# Mutating a nanobody against an acyl carrier protein

The target was the acyl carrier protein of a Gammaproteobacteria bacterium.

Target sequence: MSQQIEDYIVTHIAERRGIAEGEVDRQADMFENGYIDSLAVFNMILLLEERFGVRLTEQTLVDPSIYTVHGLAATIGRQIAGT

Starting nanobody, numbered sequentially rather than by an antibody scheme: QVQLVESGGGLVQAGGSLRLSCAASGYSISNYVMGWYRQAPGKERELVAGINDYGDRTYYADSVKGRFTISRDNAKNTVYLQMNSLKPEDTAVYYCAAERAQPGGPTYWGQGTQVTVSS

Here is the predicted structure of the unmutated complex.
Amino acid sequence: MSQQIEDYIVTHIAERRGIAEGEVDRQADMFENGYIDSLAVFNMILLLEERFGVRLTEQTLVDPSIYTVHGLAATIGRQIAGT
Amino acid sequence: QVQLVESGGGLVQAGGSLRLSCAASGYSISNYVMGWYRQAPGKERELVAGINDYGDRTYYADSVKGRFTISRDNAKNTVYLQMNSLKPEDTAVYYCAAERAQPGGPTYWGQGTQVTVSS
């Protein structure tokens, strides 16, 4: 589940940046590495919520753990499991 | 192909209000997530407000929550930023940005409009 979510995010970043999926560092902070800007993150979170049937709370969205591909996928995976 | 033109900037006293408009041309914004960024001299550009393609989800930076409201009118192909209770620290160039709701493609940017808030 979490790996599936992680792969979806990686595909999104790779397409947006015009790079290979293997070049996306899943542990790096997406903003500090220039993978994505704030509006694109806002849009990606909305796409993930729709794709995986979750709604992220404001408290979850301010947690710095979601700033990485791995951390965001883990957060969504926990949300799916708790529903 | 999307061209974004901001308007409504200017000089305003602290406590005042301004309404920014961002008119899009070339393509419909109905498939776009829209945002307003601002950049003050010597600072990084920051996202101030965002709104999804349907208009039912919004984002606001903490520094503007309760004071700024983003809205969209897809029939007029226009996005607005209502700025109330303006402070000198809101002084910046404000940029409209468009991001396709579906993955792929670039982010489009306007040329910016200056907002100056005097104390």

Every structure and outcome here was predicted by computer, and none was measured in a laboratory.

## Step 1: T58L+T107Y

T58L+T107Y ranked about the same as the starting design, which remained the parent. In the binder's CDR2 loop, residue 58 only grazed target Phe42, whether threonine or leucine. In CDR3, Tyr107 packed against target Arg16, replacing the threonine's hydrogen bond, while the binder's framework Tyr37 gained a hydrogen bond to target Asp37. These exchanges may have roughly cancelled.

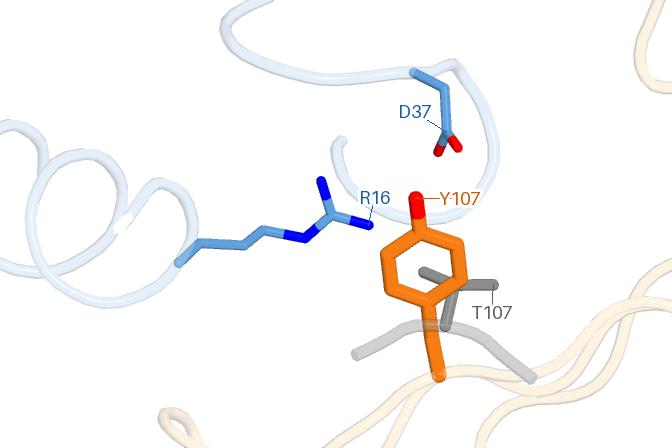
T107Y, with the old side chain in gray, the new one in orange and target Arg16 and Asp37 in blue. Only one of the repeated predictions is pictured each time, with dashes for its possible hydrogen bonds; the discussion ignores those that don't recur across predictions.

## Step 2: M34Y+N52Y+A97K+T107K

M34Y+N52Y+A97K+T107K ranked worse and was dropped. In the parent, Met34 in CDR1 and Ala97 in CDR3 brushed target Leu39, Asn52 in CDR2 rested against target Leu46, and Thr107 hydrogen-bonded to target Arg16. The variant could not be placed reliably. Added bulk or charge near the hydrophobic leucines may have hurt, but no single mutation could be blamed.

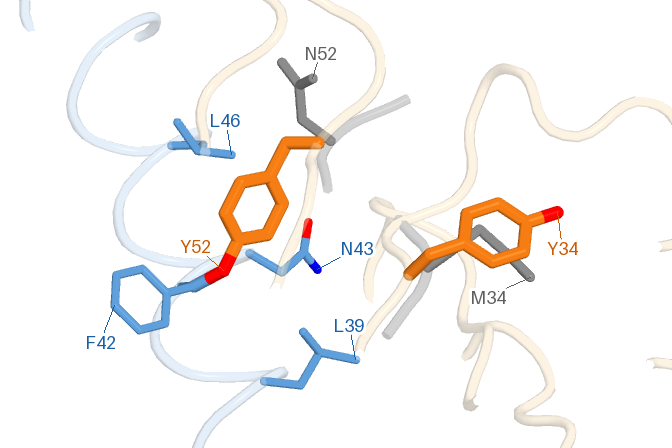
N52Y and M34Y with target Leu39, Phe42, Asn43 and Leu46.

## Step 3: G35W

With G35W, the design ranked far worse, so the parent stayed. Binder Gly35, in CDR1, had made only glancing contact with target Leu39, and the variant had no dependable binding geometry. Glycine has no side chain, and a large indole ring probably found no room there.

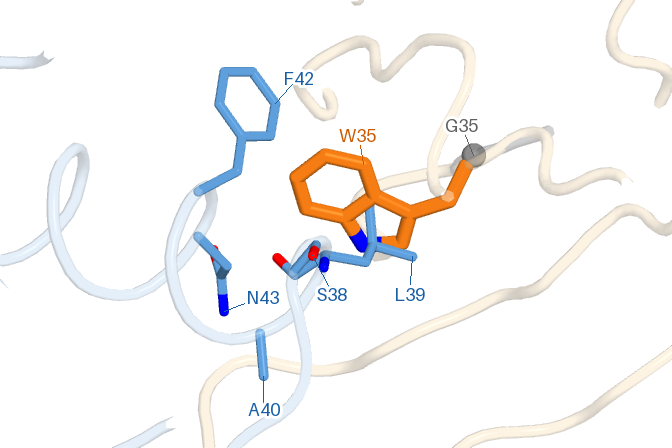
G35W overlaid on the parent's pose, with target Ser38, Leu39, Ala40, Phe42 and Asn43.

## Step 4: E99D+P103R

E99D+P103R, both in CDR3, ranked better and became the parent. Asp99, one methylene shorter than glutamate, kept the salt bridge to target Arg16 and the packing against Leu39 and Ala40, and added a hydrogen bond to target Asn43. Pro103 had lain against target His12 and Leu47, whereas Arg103 only skimmed His12.

Binder Tyr37 also gained hydrogen bonds to target Asp37 and the Ser38 backbone, along with packing against Ser38. The shorter acid plausibly let the surfaces settle together, although this step did not separate the two mutations.

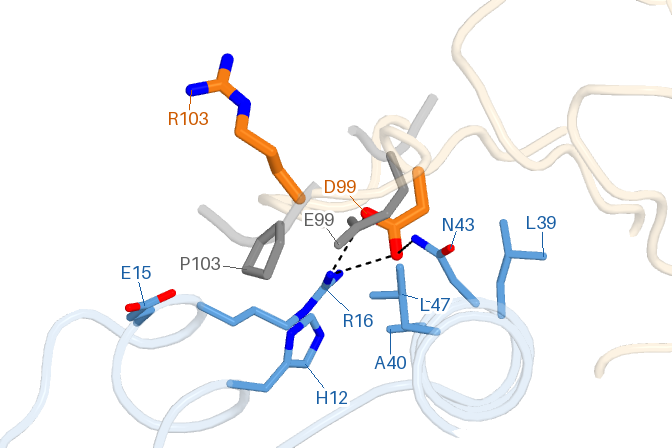
E99D and P103R with target residues including His12, Arg16, Asn43 and Leu47.

## Step 5: D53E+T58S+Q102R+P106T

D53E+T58S+Q102R+P106T ranked better, and all four mutations were carried forward. In CDR3, Gln102 had hardly reached target Asn43 and Leu47. Arg102 hydrogen-bonded to Asn43 through its backbone and formed a salt bridge with target Glu50. Binder Asn52 and Asp62 also picked up packing against target Leu46 and Val62, respectively.

Binder residue 53 still had no stable contact, and residues 58 and 106 stayed at the fringes of target Phe42 and Arg16. The new charge pair offered a likely explanation, but it was not tested alone here.

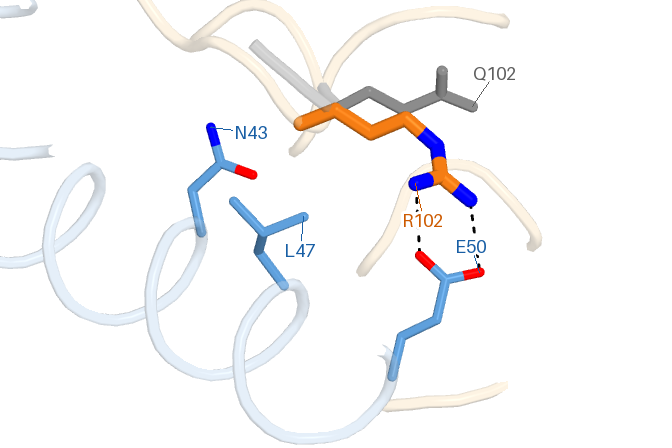
Q102R with target Asn43, Leu47 and Glu50.

## Step 6: G35S

G35S ranked far worse and was discarded. Where glycine had lightly met target Leu39, even a small serine left the binder without a trustworthy pose. Together with the tryptophan result, this suggested either very little space or a backbone shape that depended on glycine.

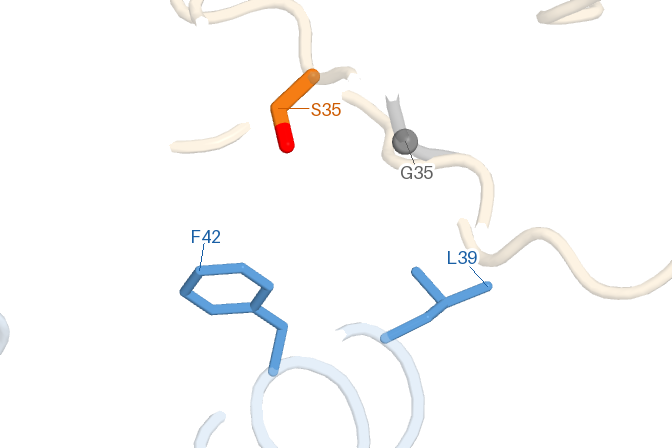
G35S with target Leu39 and Phe42.

## Step 7: M34T

M34T left the ranking essentially unchanged and was not kept. Both methionine and threonine made marginal contact with target Leu39, so this CDR1 side chain seemed to contribute little directly. Binder Asp99 lost its packing against Leu39 at no evident cost.

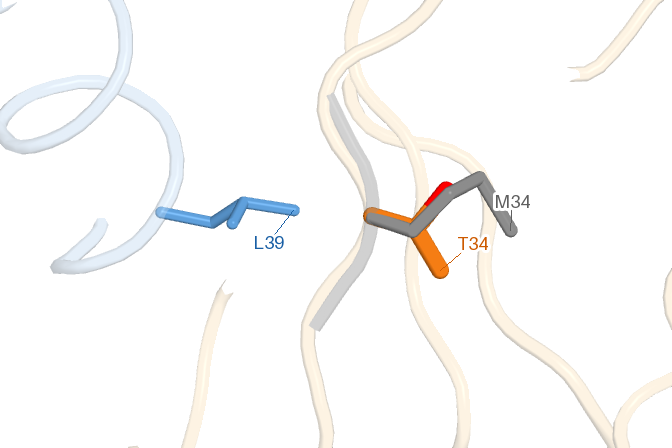
M34T beside target Leu39.

## Step 8: R102Y

The R102Y variant ranked far worse, and arginine stayed. Tyr102 kept the backbone hydrogen bond to target Asn43, packed against target Leu47 and Glu50, and hydrogen-bonded to Glu50, but the salt bridge was gone. Binder Tyr37, Tyr59 and Asp62 also lost their packing against target Ser38, Leu61 and Val62, respectively. A neutral ring apparently could not replace the charge pair, and its local contacts came with a looser fit elsewhere.

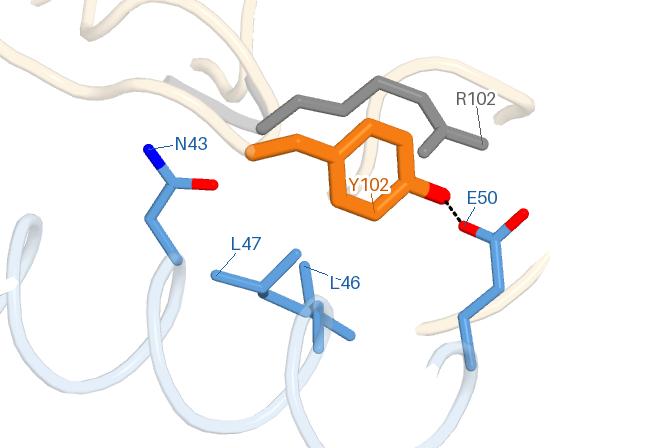
R102Y with target Asn43, Leu46, Leu47 and Glu50.

## Step 9: S58K+T107K

S58K+T107K ranked worse than the parent and was set aside. Binder residue 58 still only brushed target Phe42. Lys107 exchanged threonine's hydrogen bonds to target Arg16 and Asp37 for a salt bridge with Asp37. Meanwhile, binder Tyr37 lost its hold on target Ser38, as did Tyr59 on target Leu61. A small hydroxyl may have suited this spot because it could serve both a positive and a negative neighbour, though the two lysines' effects were not separated.

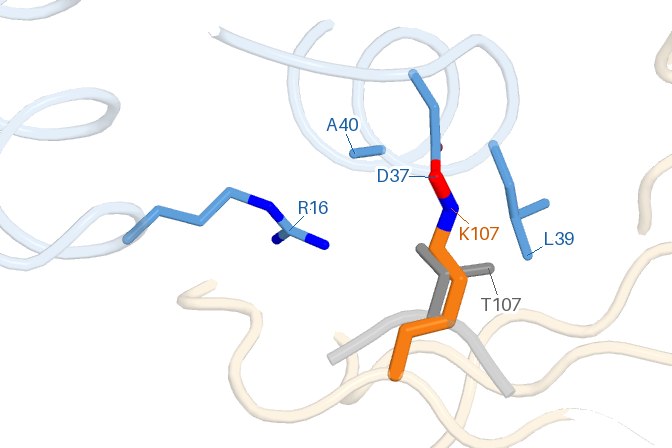
T107K with target Arg16, Asp37, Leu39 and Ala40.

## Step 10: D99Q

After D99Q, the design ranked far worse, so Asp99 was retained. Glutamine still hydrogen-bonded to target Asn43, but it packed against Ala40 instead of Leu39 and made no salt bridge with target Arg16. Binder Tyr37 lost its hydrogen bond to the target's Ser38 backbone, and packing against target Leu61 and Val62 disappeared. Both the missing charge and the extra length could have contributed.

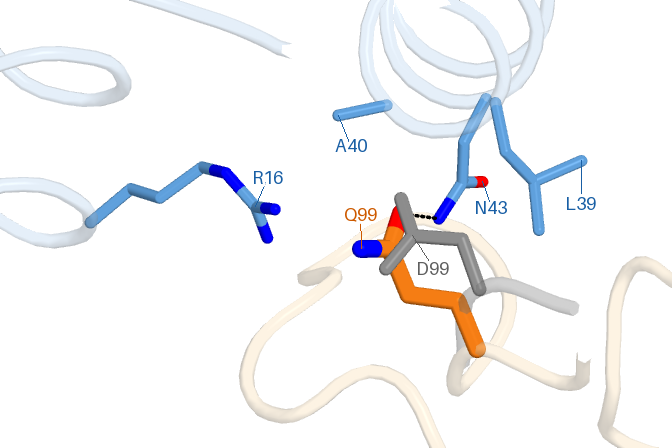
D99Q with target Arg16, Leu39, Ala40 and Asn43.

## Step 11: G105K

G105K ranked better, making this variant the parent. In CDR3, the Gly105 backbone had hydrogen-bonded to target Arg16, and the neighbouring Gly104 now took over that role. Lys105 itself only grazed target Glu15 and Arg16, so its direct contacts did not explain the gain. A shift in loop shape or a loose attraction to Glu15 might have helped.

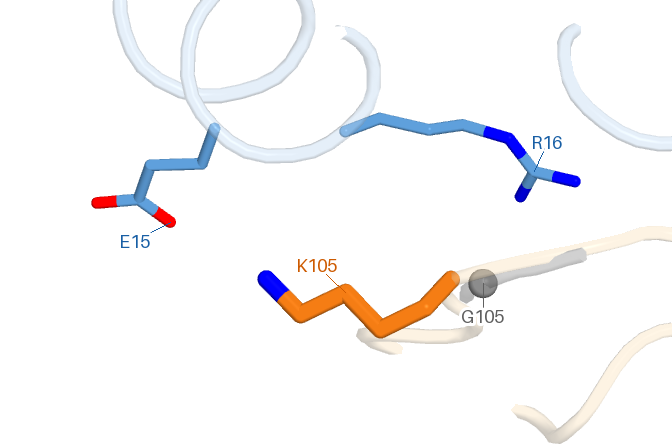
G105K with target Glu15 and Arg16.

## Step 12: Y59G+A98L

Y59G+A98L ranked far worse and went no further. Tyr59 in CDR2 had packed against target Phe42 and Leu61, while Ala98 in CDR3 had scarcely met target Leu39. No reliable pose emerged for the variant. Removing the aromatic ring probably sacrificed hydrophobic packing, but the larger leucine could also have disturbed the base of CDR3.

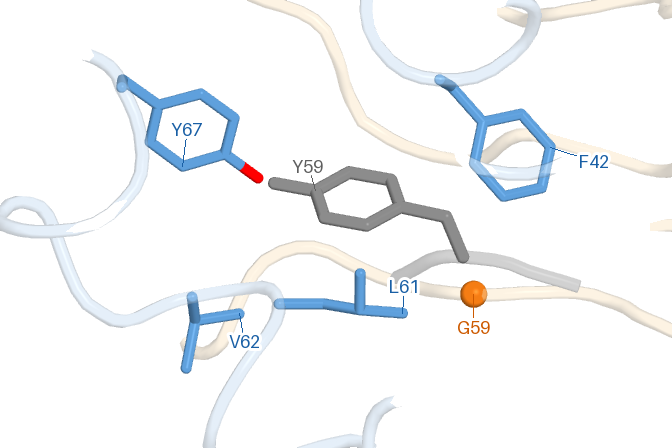
Y59G overlaid on the parent's pose, with target Phe42, Leu61, Val62 and Tyr67.

## Step 13: D99E+R102Q+K105G+T106K

The combination D99E+R102Q+K105G+T106K ranked far worse and was rejected. Glu99 kept the links to target Arg16 and Asn43, but brought its negative charge close to target Asp37. Gln102 preserved contacts with target Asn43 and Leu47 while losing the salt bridge to Glu50. Gly105 skimmed target Arg16, and Lys106 found no lasting partner.

Elsewhere, the losses included binder Val33's packing against target Leu46. Repulsion at one site and lost attraction at another plausibly added up.

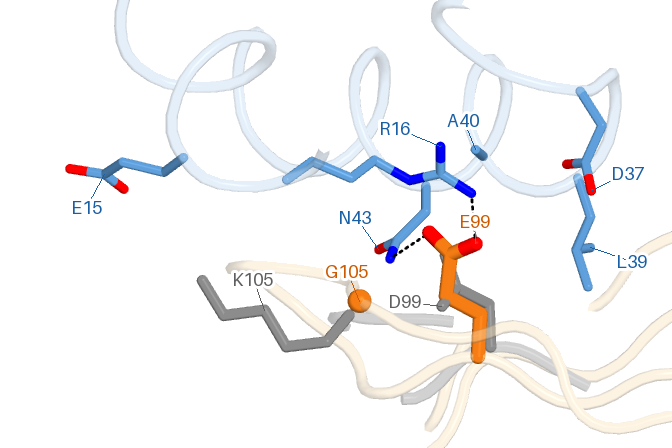
D99E and K105G with target residues including Glu15, Arg16, Asp37 and Asn43.

## Step 14: E53D+D99E+R102Q+K105S

E53D+D99E+R102Q+K105S ranked far worse, leaving the parent in place. Binder Asp53 made no steady contact, and Ser105 packed against target Arg16. Again Glu99 approached target Asp37, and Gln102 lacked the bridge to target Glu50. Binder Tyr37 lost its hydrogen bonds to target Asp37 and Ser38, and Val33 came away from target Leu46. The repeated pattern pointed to positions 99 and 102, although both variants also lacked Lys105.

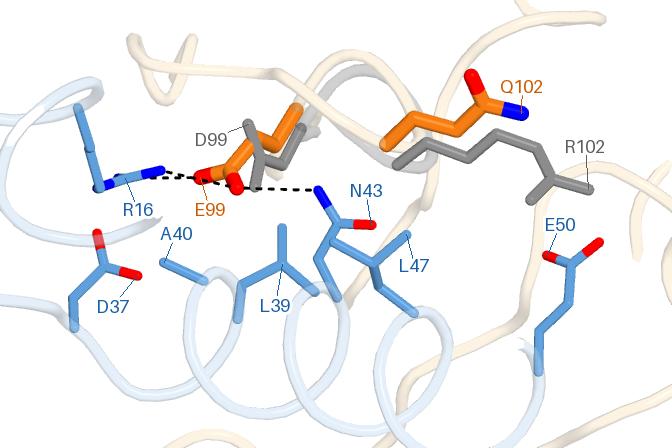
D99E and R102Q with target residues including Arg16, Asp37, Asn43 and Glu50.

## Step 15: G35K+R57E+A98W+D99E

G35K+R57E+A98W+D99E ranked far worse and was not adopted. In the parent's CDR2, Arg57 had formed a salt bridge with target Glu49, hydrogen-bonded to the target's Leu56 backbone, and packed against its Leu46 and like-charged Arg55. Glutamate might have suited Arg55 but repelled Glu49. However, the variant had no credible pose to inspect, and replacing Gly35, enlarging Ala98 or lengthening Asp99 could also have caused the drop.

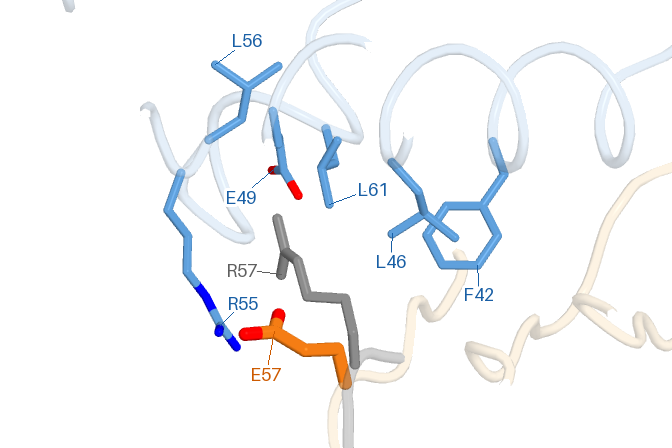
R57E overlaid on the parent's pose, with target residues including Leu46, Glu49, Arg55 and Leu56.

## Step 16: G50L+R102F+G104K+T106G

With G50L+R102F+G104K+T106G, the design ranked far worse, and the parent stood. The variant's placement was too uncertain to assign contacts. Phenylalanine could not have kept Arg102's salt bridge to target Glu50, and replacing Gly104 may have disrupted its backbone hydrogen bond to target Arg16. Binder Gly50, in CDR2, and Thr106 had only light contact with target Phe42 and Arg16, respectively, but changing them could have added crowding or flexibility.

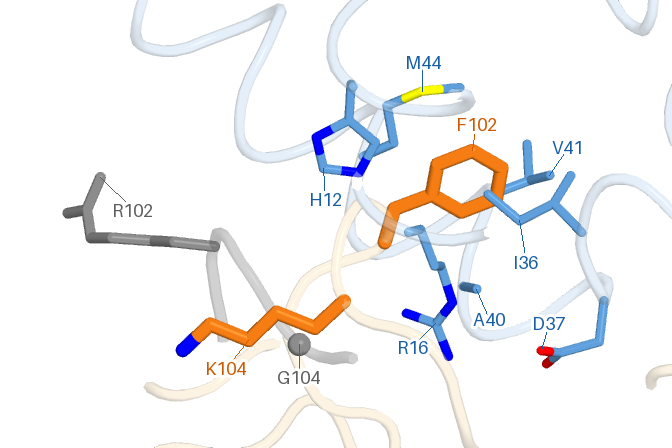
R102F and G104K overlaid on the parent's pose, with target residues including His12, Arg16, Asp37 and Met44.

## The final design and what the target favored

The best design came from step 11 and ranked far better than the start, with a confidently predicted interface. It carried D53E+T58S+E99D+Q102R+P103R+G105K+P106T.

Final sequence: QVQLVESGGGLVQAGGSLRLSCAASGYSISNYVMGWYRQAPGKERELVAGINEYGDRSYYADSVKGRFTISRDNAKNTVYLQMNSLKPEDTAVYYCAADRARRGKTTYWGQGTQVTVSS

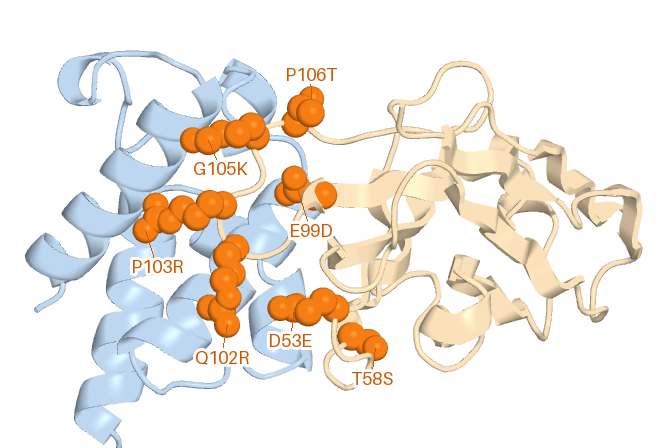
The whole final complex, with the target in pale blue, the binder in pale orange and side chains that differ from the start as orange spheres.

The predictions favored hydrophobic and aromatic cover for the target's Leu39, Phe42, Leu46 and Leu61, supplied largely by binder Val33, Tyr37, Leu47 and Tyr59. Tyr37 added hydrogen bonds to target Asp37 and the adjoining backbone.

Around that patch, they favored matched charges, most clearly a short acid at binder position 99 for target Arg16 and arginine at 102 for target Glu50. Binder Arg57 and Arg103 paired with target Glu49 and Glu15, and lysine was preferred to glycine at 105. Asp99 and the CDR3 backbone hydrogen-bonded to target Asn43, while the small, polar Thr107 linked target Arg16 and Asp37.

The predictions argued against replacing binder Gly35 or removing the charge at 99 or 102. Less directly, because these changes came in groups, they disfavored a longer acid at 99, lysine at 107 and the loss of Tyr59's ring.